Interviewer: What is the target?

Designer: It is an Lrp/AsnC family transcriptional regulator from an Actinomycetes bacterium, possibly just one domain of it. The site spans a helix, a neighboring strand and nearby loop residues.

Interviewer: Here is the target sequence: MRTAYILIQRDEIRDPLAPTLRAVPGVITADDVMGPYDAIVLAKHDPFERPIADVVEDIQRLPGVTRALVASVVSSVISLVEDPDHLTRATA

And here is the starting nanobody: EVQLVESGGGLVQAGGSLGLSCSASGLTVSSYIMGWYRQAPGKQREFVARILRRGDTNYADTVKGRFTISRDNAKNTVYLQMNSLKPEDTAVYYCSSNDIYGNDYWGQGTLVTVSS

Structure prediction before any mutation:
Amino acid sequence: MRTAYILIQRDEIRDPLAPTLRAVPGVITADDVMGPYDAIVLAKHDPFERPIADVVEDIQRLPGVTRALVASVVSSVISLVEDPDHLTRATA
Amino acid sequence: EVQLVESGGGLVQAGGSLGLSCSASGLTVSSYIMGWYRQAPGKQREFVARILRRGDTNYADTVKGRFTISRDNAKNTVYLQMNSLKPEDTAVYYCSSNDIYGNDYWGQGTLVTVSS
Repeated sequence: MRTAYILIQRDEIRDPLAPTLRAVPGVITADDVMGPYDAIVLAKHDPFERPIADVVEDIQRLPGVTRALVASVVSSVISLVEDPDHLTRATA
Repeated sequence: EVQLVESGGGLVQAGGSLGLSCSASGLTVSSYIMGWYRQAPGKQREFVARILRRGDTNYADTVKGRFTISRDNAKNTVYLQMNSLKPEDTAVYYCSSNDIYGNDYWGQGTLVTVSS
């Protein structure tokens, strides 16, 4: 199982998004926020049963959602099987 | 290299219909969120319609019931059928693609003019 954050923008804000977001399959937490985004979601996903793109699309279907973007967590632990010496910091 | 090429723009009388096409190369339209935006002179670019990877559609309230987005995966093409056109629909229409990581591509635009 993997997790990712999803950053959400909406066109016009009337009602809080977070309760509706929490009903989307795969959403662990959802919060309405202030700033350049209107909500933030922590989601779980599984490439075989429910890939992250499906979670994002279920969010994108919601009324008023203009953008839903995956933000992957930057980890200080990199897979030691493939490249143990490679450490990098990525920003979304 | 990704390219999106719009076609079908032109002059049409109010109440008329016009179909736009967006031919894509360098990406597969069924793997991206494809959309249409428009920009009238002196205004900001605004959302018109989008079609998601799995086929679901969204529309701006101002075009709901009049415009239909669709795609033909075999031709790698996205369409916007515009019915009951109004002078307020006059704009340059842009095809867009985006993925879930924020990579966006835009076409050059096609001009639609609706005369009263």

How should I read the results?

Designer: Every structure and binding effect here is predicted by computation, and none is measured in a laboratory. Numbering is sequential along each chain, with no antibody scheme. The target's helix includes A53, D54, V56, E57, D58, Q60 and R61, and its strand runs from T66 to V70. Each design is compared with the working design, the best so far.

Interviewer: What happens with R54->K and Y101->F in the nanobody?

Designer: That design is expected to be a weaker binder. Originally, R54 in CDR2 forms salt bridges with the target's D54, E57 and D58, while Y101 in CDR3 rests against target V70. The variant has no reliable pose. Lysine keeps the charge but may not span those acids as arginine does, though either swap could be responsible.

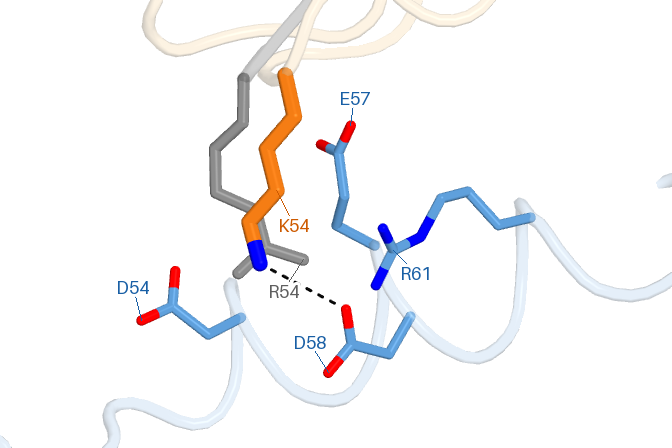
R54->K beside target D54, E57, D58 and R61, with the old side chain gray, the new one orange and target residues blue. Throughout, dashed lines are the polar contacts of just the one model drawn; the text counts only contacts that most of the models share.

Interviewer: And R54->A with D56->Y?

Designer: We expect a weaker binder here too. Alanine cannot reach the acidic patch, and tyrosine lacks the charge that pairs binder D56, also in CDR2, with target R61. The pose is uncertain, and the two effects can't be separated.

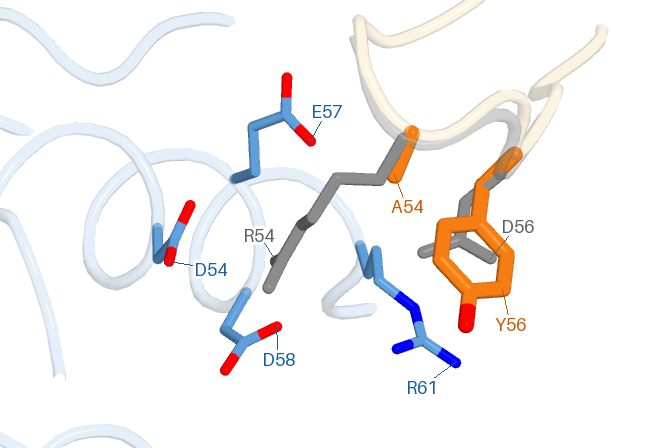
R54->A and D56->Y near target D54, E57, D58 and R61.

Interviewer: What about D56->E alone?

Designer: It is expected to bind about as well. Glutamate lies against target R61 and forms a salt bridge just as aspartate does, suggesting that the position tolerates a longer acid. The starting nanobody remains the working design.

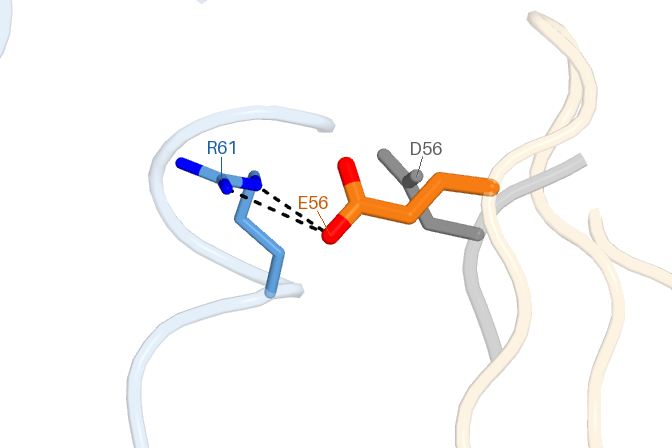
D56->E beside target R61.

Interviewer: What does I100->K do?

Designer: The prediction is a much weaker binder. In CDR3, I100 nestles against target A53, V56 and V70, and its backbone hydrogen bonds to that of V70. With lysine, no dependable pose emerges. A positive charge may be poorly accommodated on this nonpolar patch.

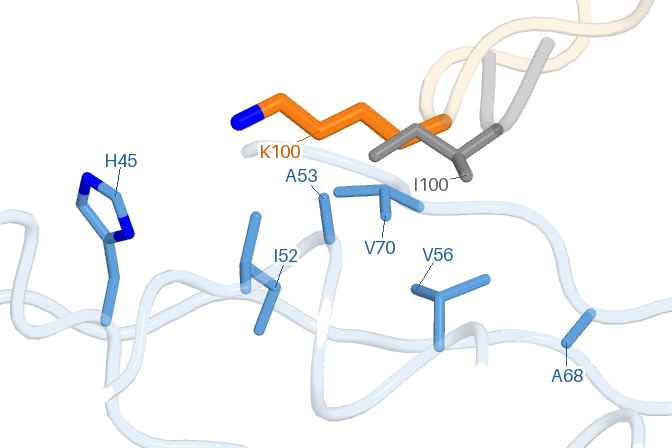
I100->K with target H45, I52, A53, V56, A68 and V70.

Interviewer: How about R54->Q with Y101->W?

Designer: Together they are expected to make a weaker binder. Glutamine can hydrogen bond but cannot replace arginine's salt bridges, and tryptophan brings a bigger ring to the position facing target V70. Either might matter, and the placement is too uncertain to tell.

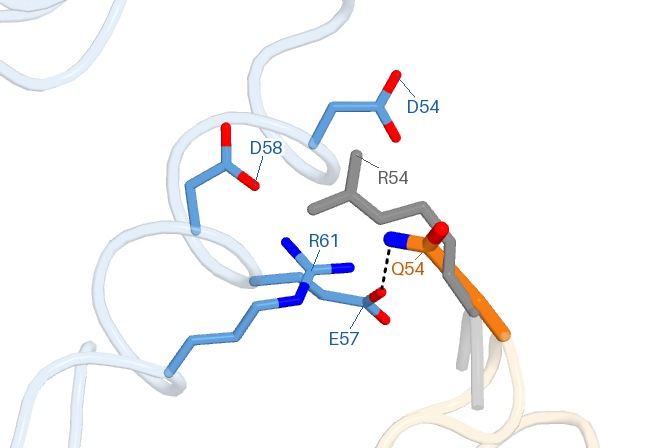
R54->Q near target D54, E57, D58 and R61.

Interviewer: What comes of I33->T?

Designer: This one is expected to be a stronger binder, and it becomes the working design. I33 in CDR1 presses against target Q60, whereas threonine only grazes it. A smaller, more polar neighbor may suit that glutamine, but no new contact explains the gain.

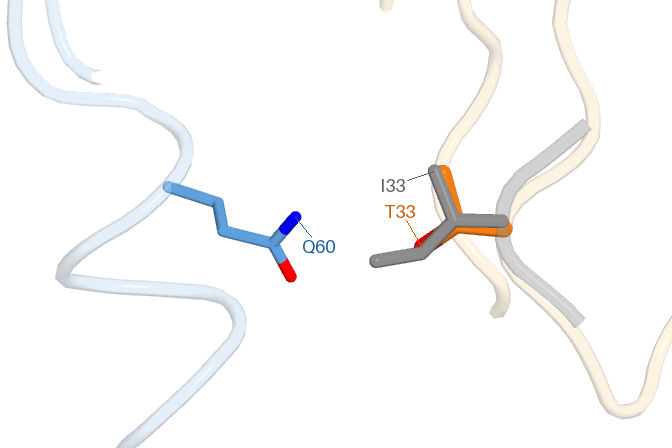
I33->T beside target Q60.

Interviewer: And L52->Y with D104->E?

Designer: A much weaker binder is expected. L52 in CDR2 sits against the target helix at E57 and Q60, and D104 in CDR3 forms a salt bridge with target R67. Both replacements are larger and might disturb the fit, but without a trustworthy pose neither can be singled out.

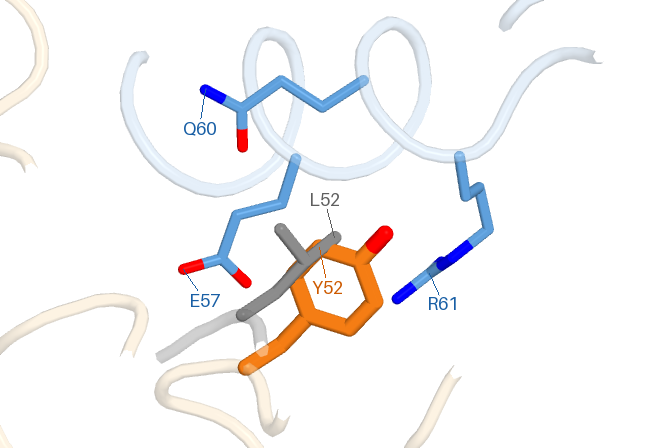
L52->Y near target E57, Q60 and R61.

Interviewer: What about R53->N?

Designer: On its own, that swap is expected to give a much weaker binder. R53 in CDR2 lies against target A53 and E57 and makes salt bridges with target D54 and E57. Asparagine is short and neutral, and the variant finds no convincing pose. I infer that the acidic helix needs a long, positive partner here.

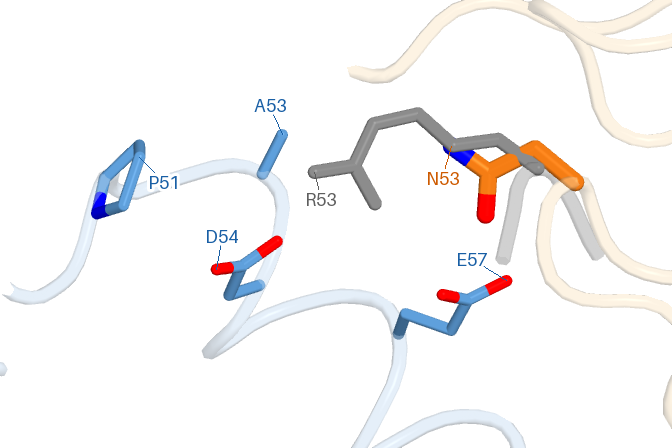
R53->N with target P51, A53, D54 and E57.

Interviewer: How does G102->E fare?

Designer: It is predicted to be a much weaker binder. G102 in CDR3 just brushes target R67 and L69. Glutamate could in principle pair with that arginine, yet no reliable pose results. Perhaps there is no room for a side chain, or the loop needs glycine's flexibility.

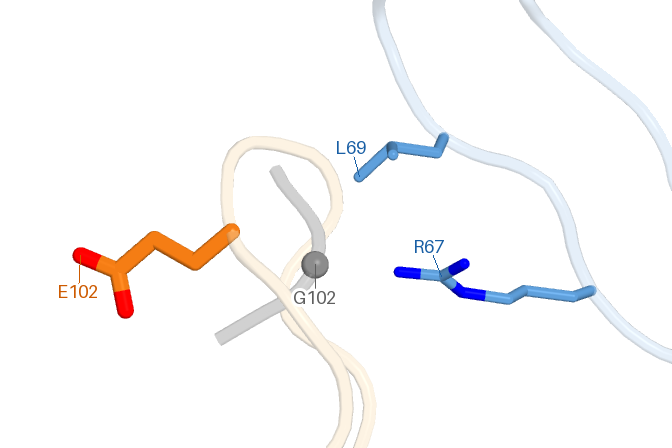
G102->E near target R67 and L69.

Interviewer: What happens with I100->E?

Designer: The result is expected to be a stronger binder, so it is carried forward. Glutamate keeps isoleucine's contacts with target A53, V56 and V70, including the backbone hydrogen bond. In addition, binder N98 now leans on target R67, and binder D99 hydrogen bonds to R67 through its backbone. Glutamate's carbon stem may supply the packing while the loop settles closer to the strand. The contacts don't show why this charge is accepted when lysine's isn't.

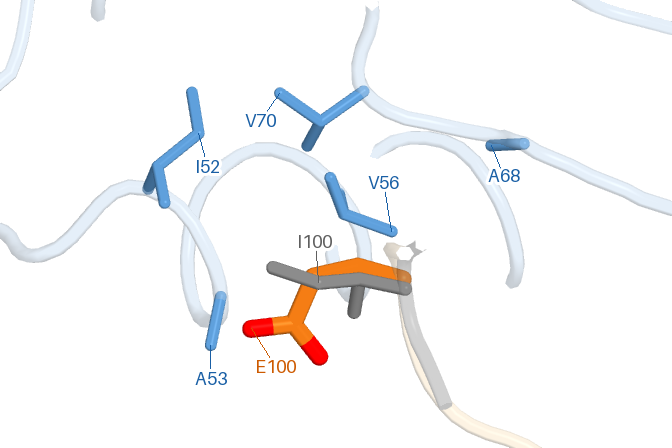
I100->E with target I52, A53, V56, A68 and V70.

Interviewer: And V29->I with N58->D?

Designer: That pair is expected to yield a stronger binder, and both swaps join the working design. Position 29 in CDR1 makes no lasting target contact with either residue. N58 in CDR2 skims target Q60 and R61, while aspartate holds no consistent contact. The contacts don't explain the gain, and neither swap can take the credit alone.

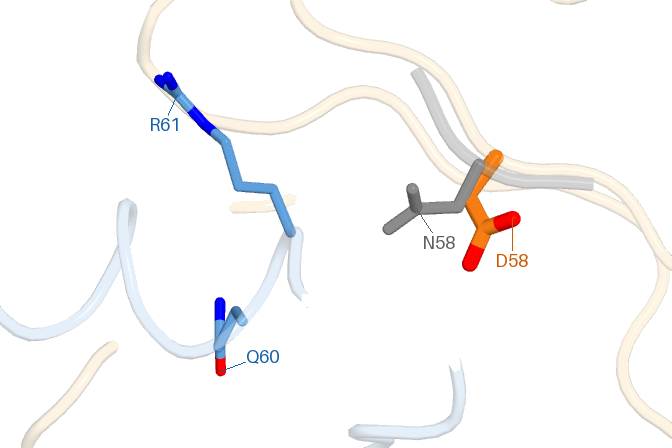
N58->D near target Q60 and R61.

Interviewer: What does the nanobody's R50->K do?

Designer: We expect a much weaker binder. In the working design, this CDR2 arginine hydrogen bonds to the target backbone at Q60, V65 and T66. Lysine keeps the bonds to V65 and T66 but loses Q60. The charge is unchanged, so arginine's broad, forked tip probably matters for bridging helix and strand.

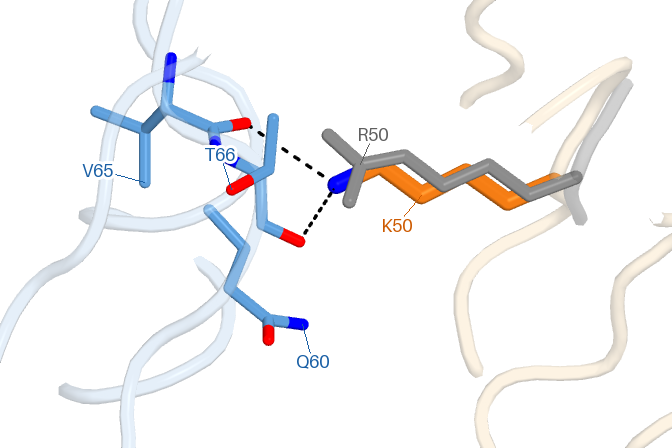
Binder R50->K with target Q60, V65 and T66.

Interviewer: How about D99->H?

Designer: A much weaker binder is predicted. Histidine keeps the backbone hydrogen bond from this CDR3 position to target R67, so that contact doesn't account for the drop. Losing the negative charge or adding a ring might unsettle the loop.

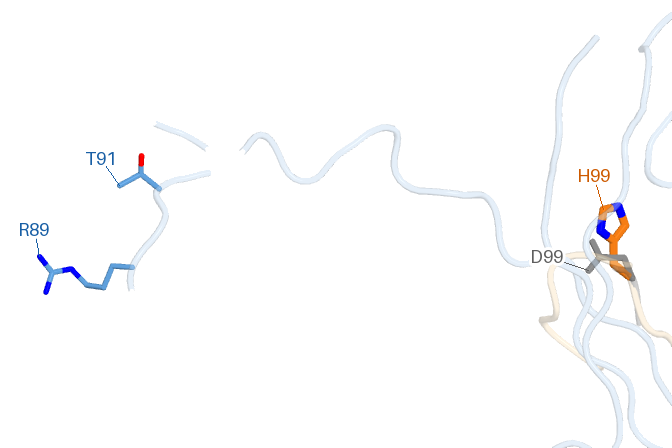
D99->H with target R89 and T91.

Interviewer: And R50->G with Y101->L in the nanobody?

Designer: This design is expected to be a much weaker binder. Glycine has no side chain to bond with the target backbone, and leucine replaces the ring lying on target V70. No credible pose remains. The lysine result makes position 50 a suspect, but leucine may contribute.

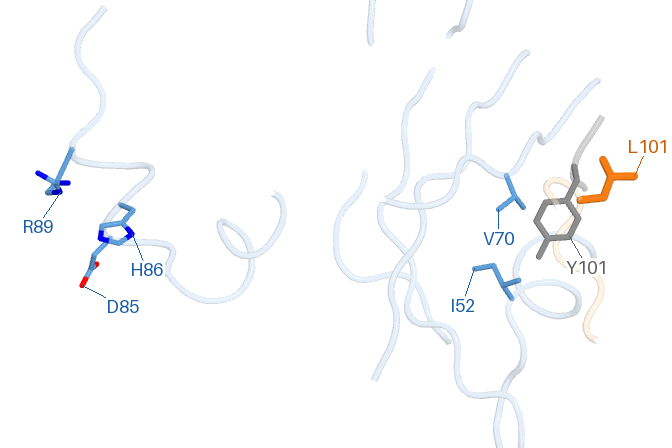
Y101->L with target I52, V70, D85, H86 and R89.

Interviewer: What about L52->Y by itself?

Designer: It is expected to make a much weaker binder. Leucine now contacts target E57 and R61, and tyrosine does too. However, binder R50 loses its hydrogen bonds to the backbone of target Q60, V65 and T66. The larger ring seems to keep its own contacts at a neighbor's expense.

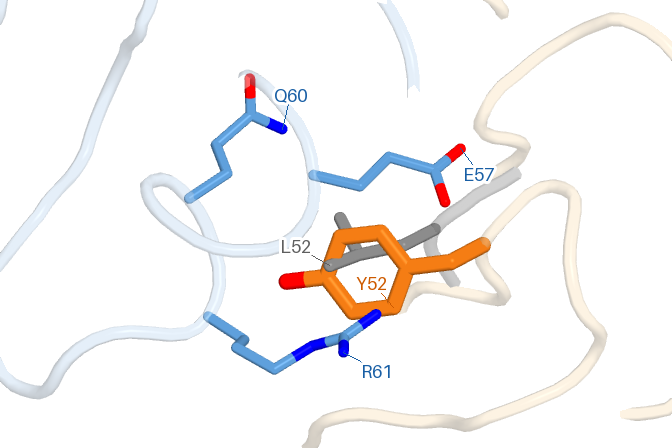
L52->Y beside target E57, Q60 and R61.

Interviewer: What comes of R54->L with G102->N?

Designer: The expectation is a much weaker binder, with no dependable pose. Leucine offers no charge to target D54, E57 and D58, and asparagine adds a side chain where glycine approaches target R67 and L69. Both are plausible causes.

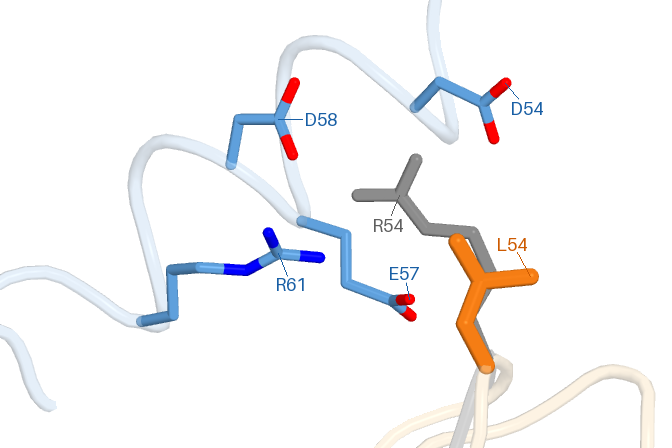
R54->L, with the variant laid onto the earlier design's pose, near target D54, E57, D58 and R61.

Interviewer: And E100->Y with N103->G?

Designer: Those swaps are expected to produce a much weaker binder. Tyrosine keeps the packing on target A53 and V56 and the backbone bond to V70, but trades packing on V70 for contact and a hydrogen bond with E57. Glycine at 103, also in CDR3, gives up a faint contact with target R67, and binder N98 and D99 lose their hold on R67 too. Either swap could be shifting the loop away from the strand.

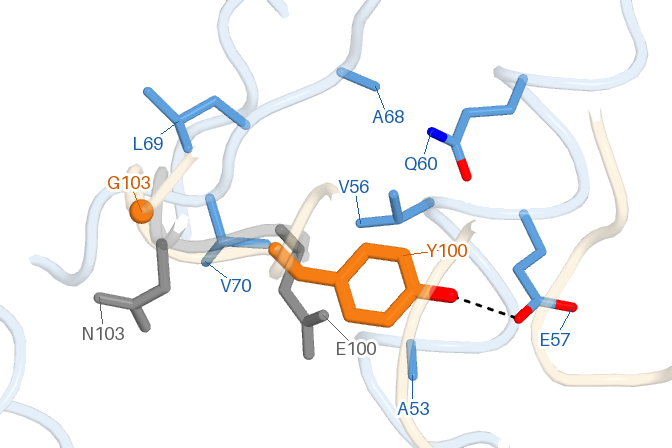
E100->Y and N103->G with target A53, V56, E57, Q60, A68, L69 and V70.

Interviewer: How do R50->I and R54->F in the nanobody fare?

Designer: They are predicted to give a much weaker binder, with no clear placement. These nonpolar side chains can replace neither R50's hydrogen bonds to the target backbone nor R54's salt bridges to the helix. Their separate costs are unknown.

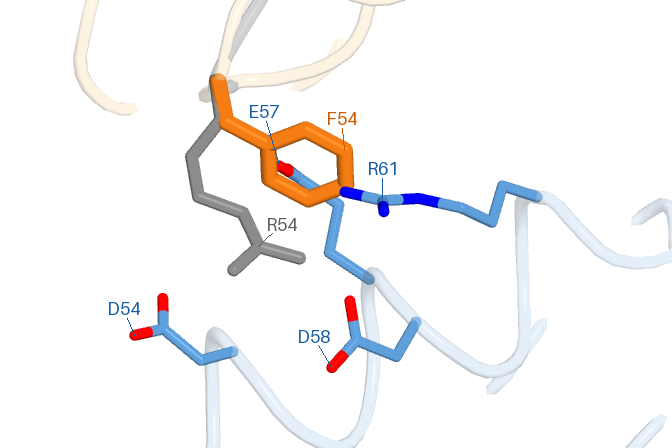
R54->F, with the variant laid onto the earlier design's pose, near target D54, E57, D58 and R61.

Interviewer: Which design comes out best overall?

Designer: The one carrying V29->I, I33->T, N58->D and I100->E. It is expected to be a much stronger binder than the start, though confidence in its modelled interface is only moderate.

Its sequence is: EVQLVESGGGLVQAGGSLGLSCSASGLTISSYTMGWYRQAPGKQREFVARILRRGDTDYADTVKGRFTISRDNAKNTVYLQMNSLKPEDTAVYYCSSNDEYGNDYWGQGTLVTVSS

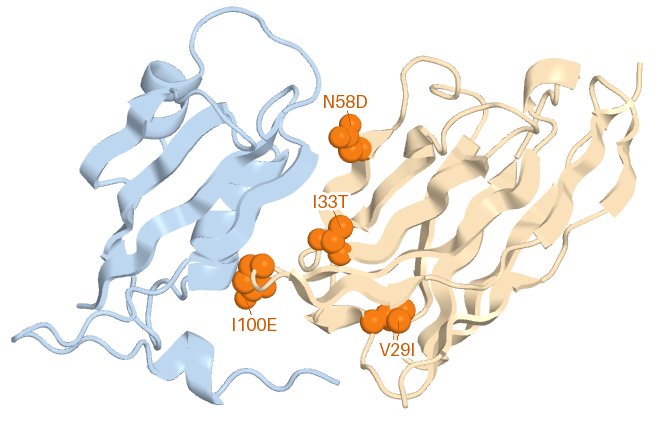
The whole final complex, with the target pale blue, the binder pale orange and side chains that differ from the start as orange spheres.

Interviewer: So what does this target want from a binder?

Designer: In CDR2, the predictions favor arginine at 50 to bond with the target backbone, and arginines at 53 and 54 to meet the acidic helix, although 54 is only ever changed alongside another position. They favor a compact leucine at 52 and either acid at 56, facing target R61. In CDR1, threonine is preferred to isoleucine at 33.

In CDR3, they favor glutamate at 100, lying on target A53, V56 and V70, with aspartate at 99 and glycine at 102. Binder N98, D99 and D104 engage target R67, and Y101 covers target V70, though the evidence for keeping Y101 and D104 comes only from paired swaps.

They argue against lysine at 50 or 100, asparagine at 53, histidine at 99, glutamate at 102 and a bulky ring at 52. Keeping a charge or a local contact may not be enough if the surrounding hydrogen bonds are lost.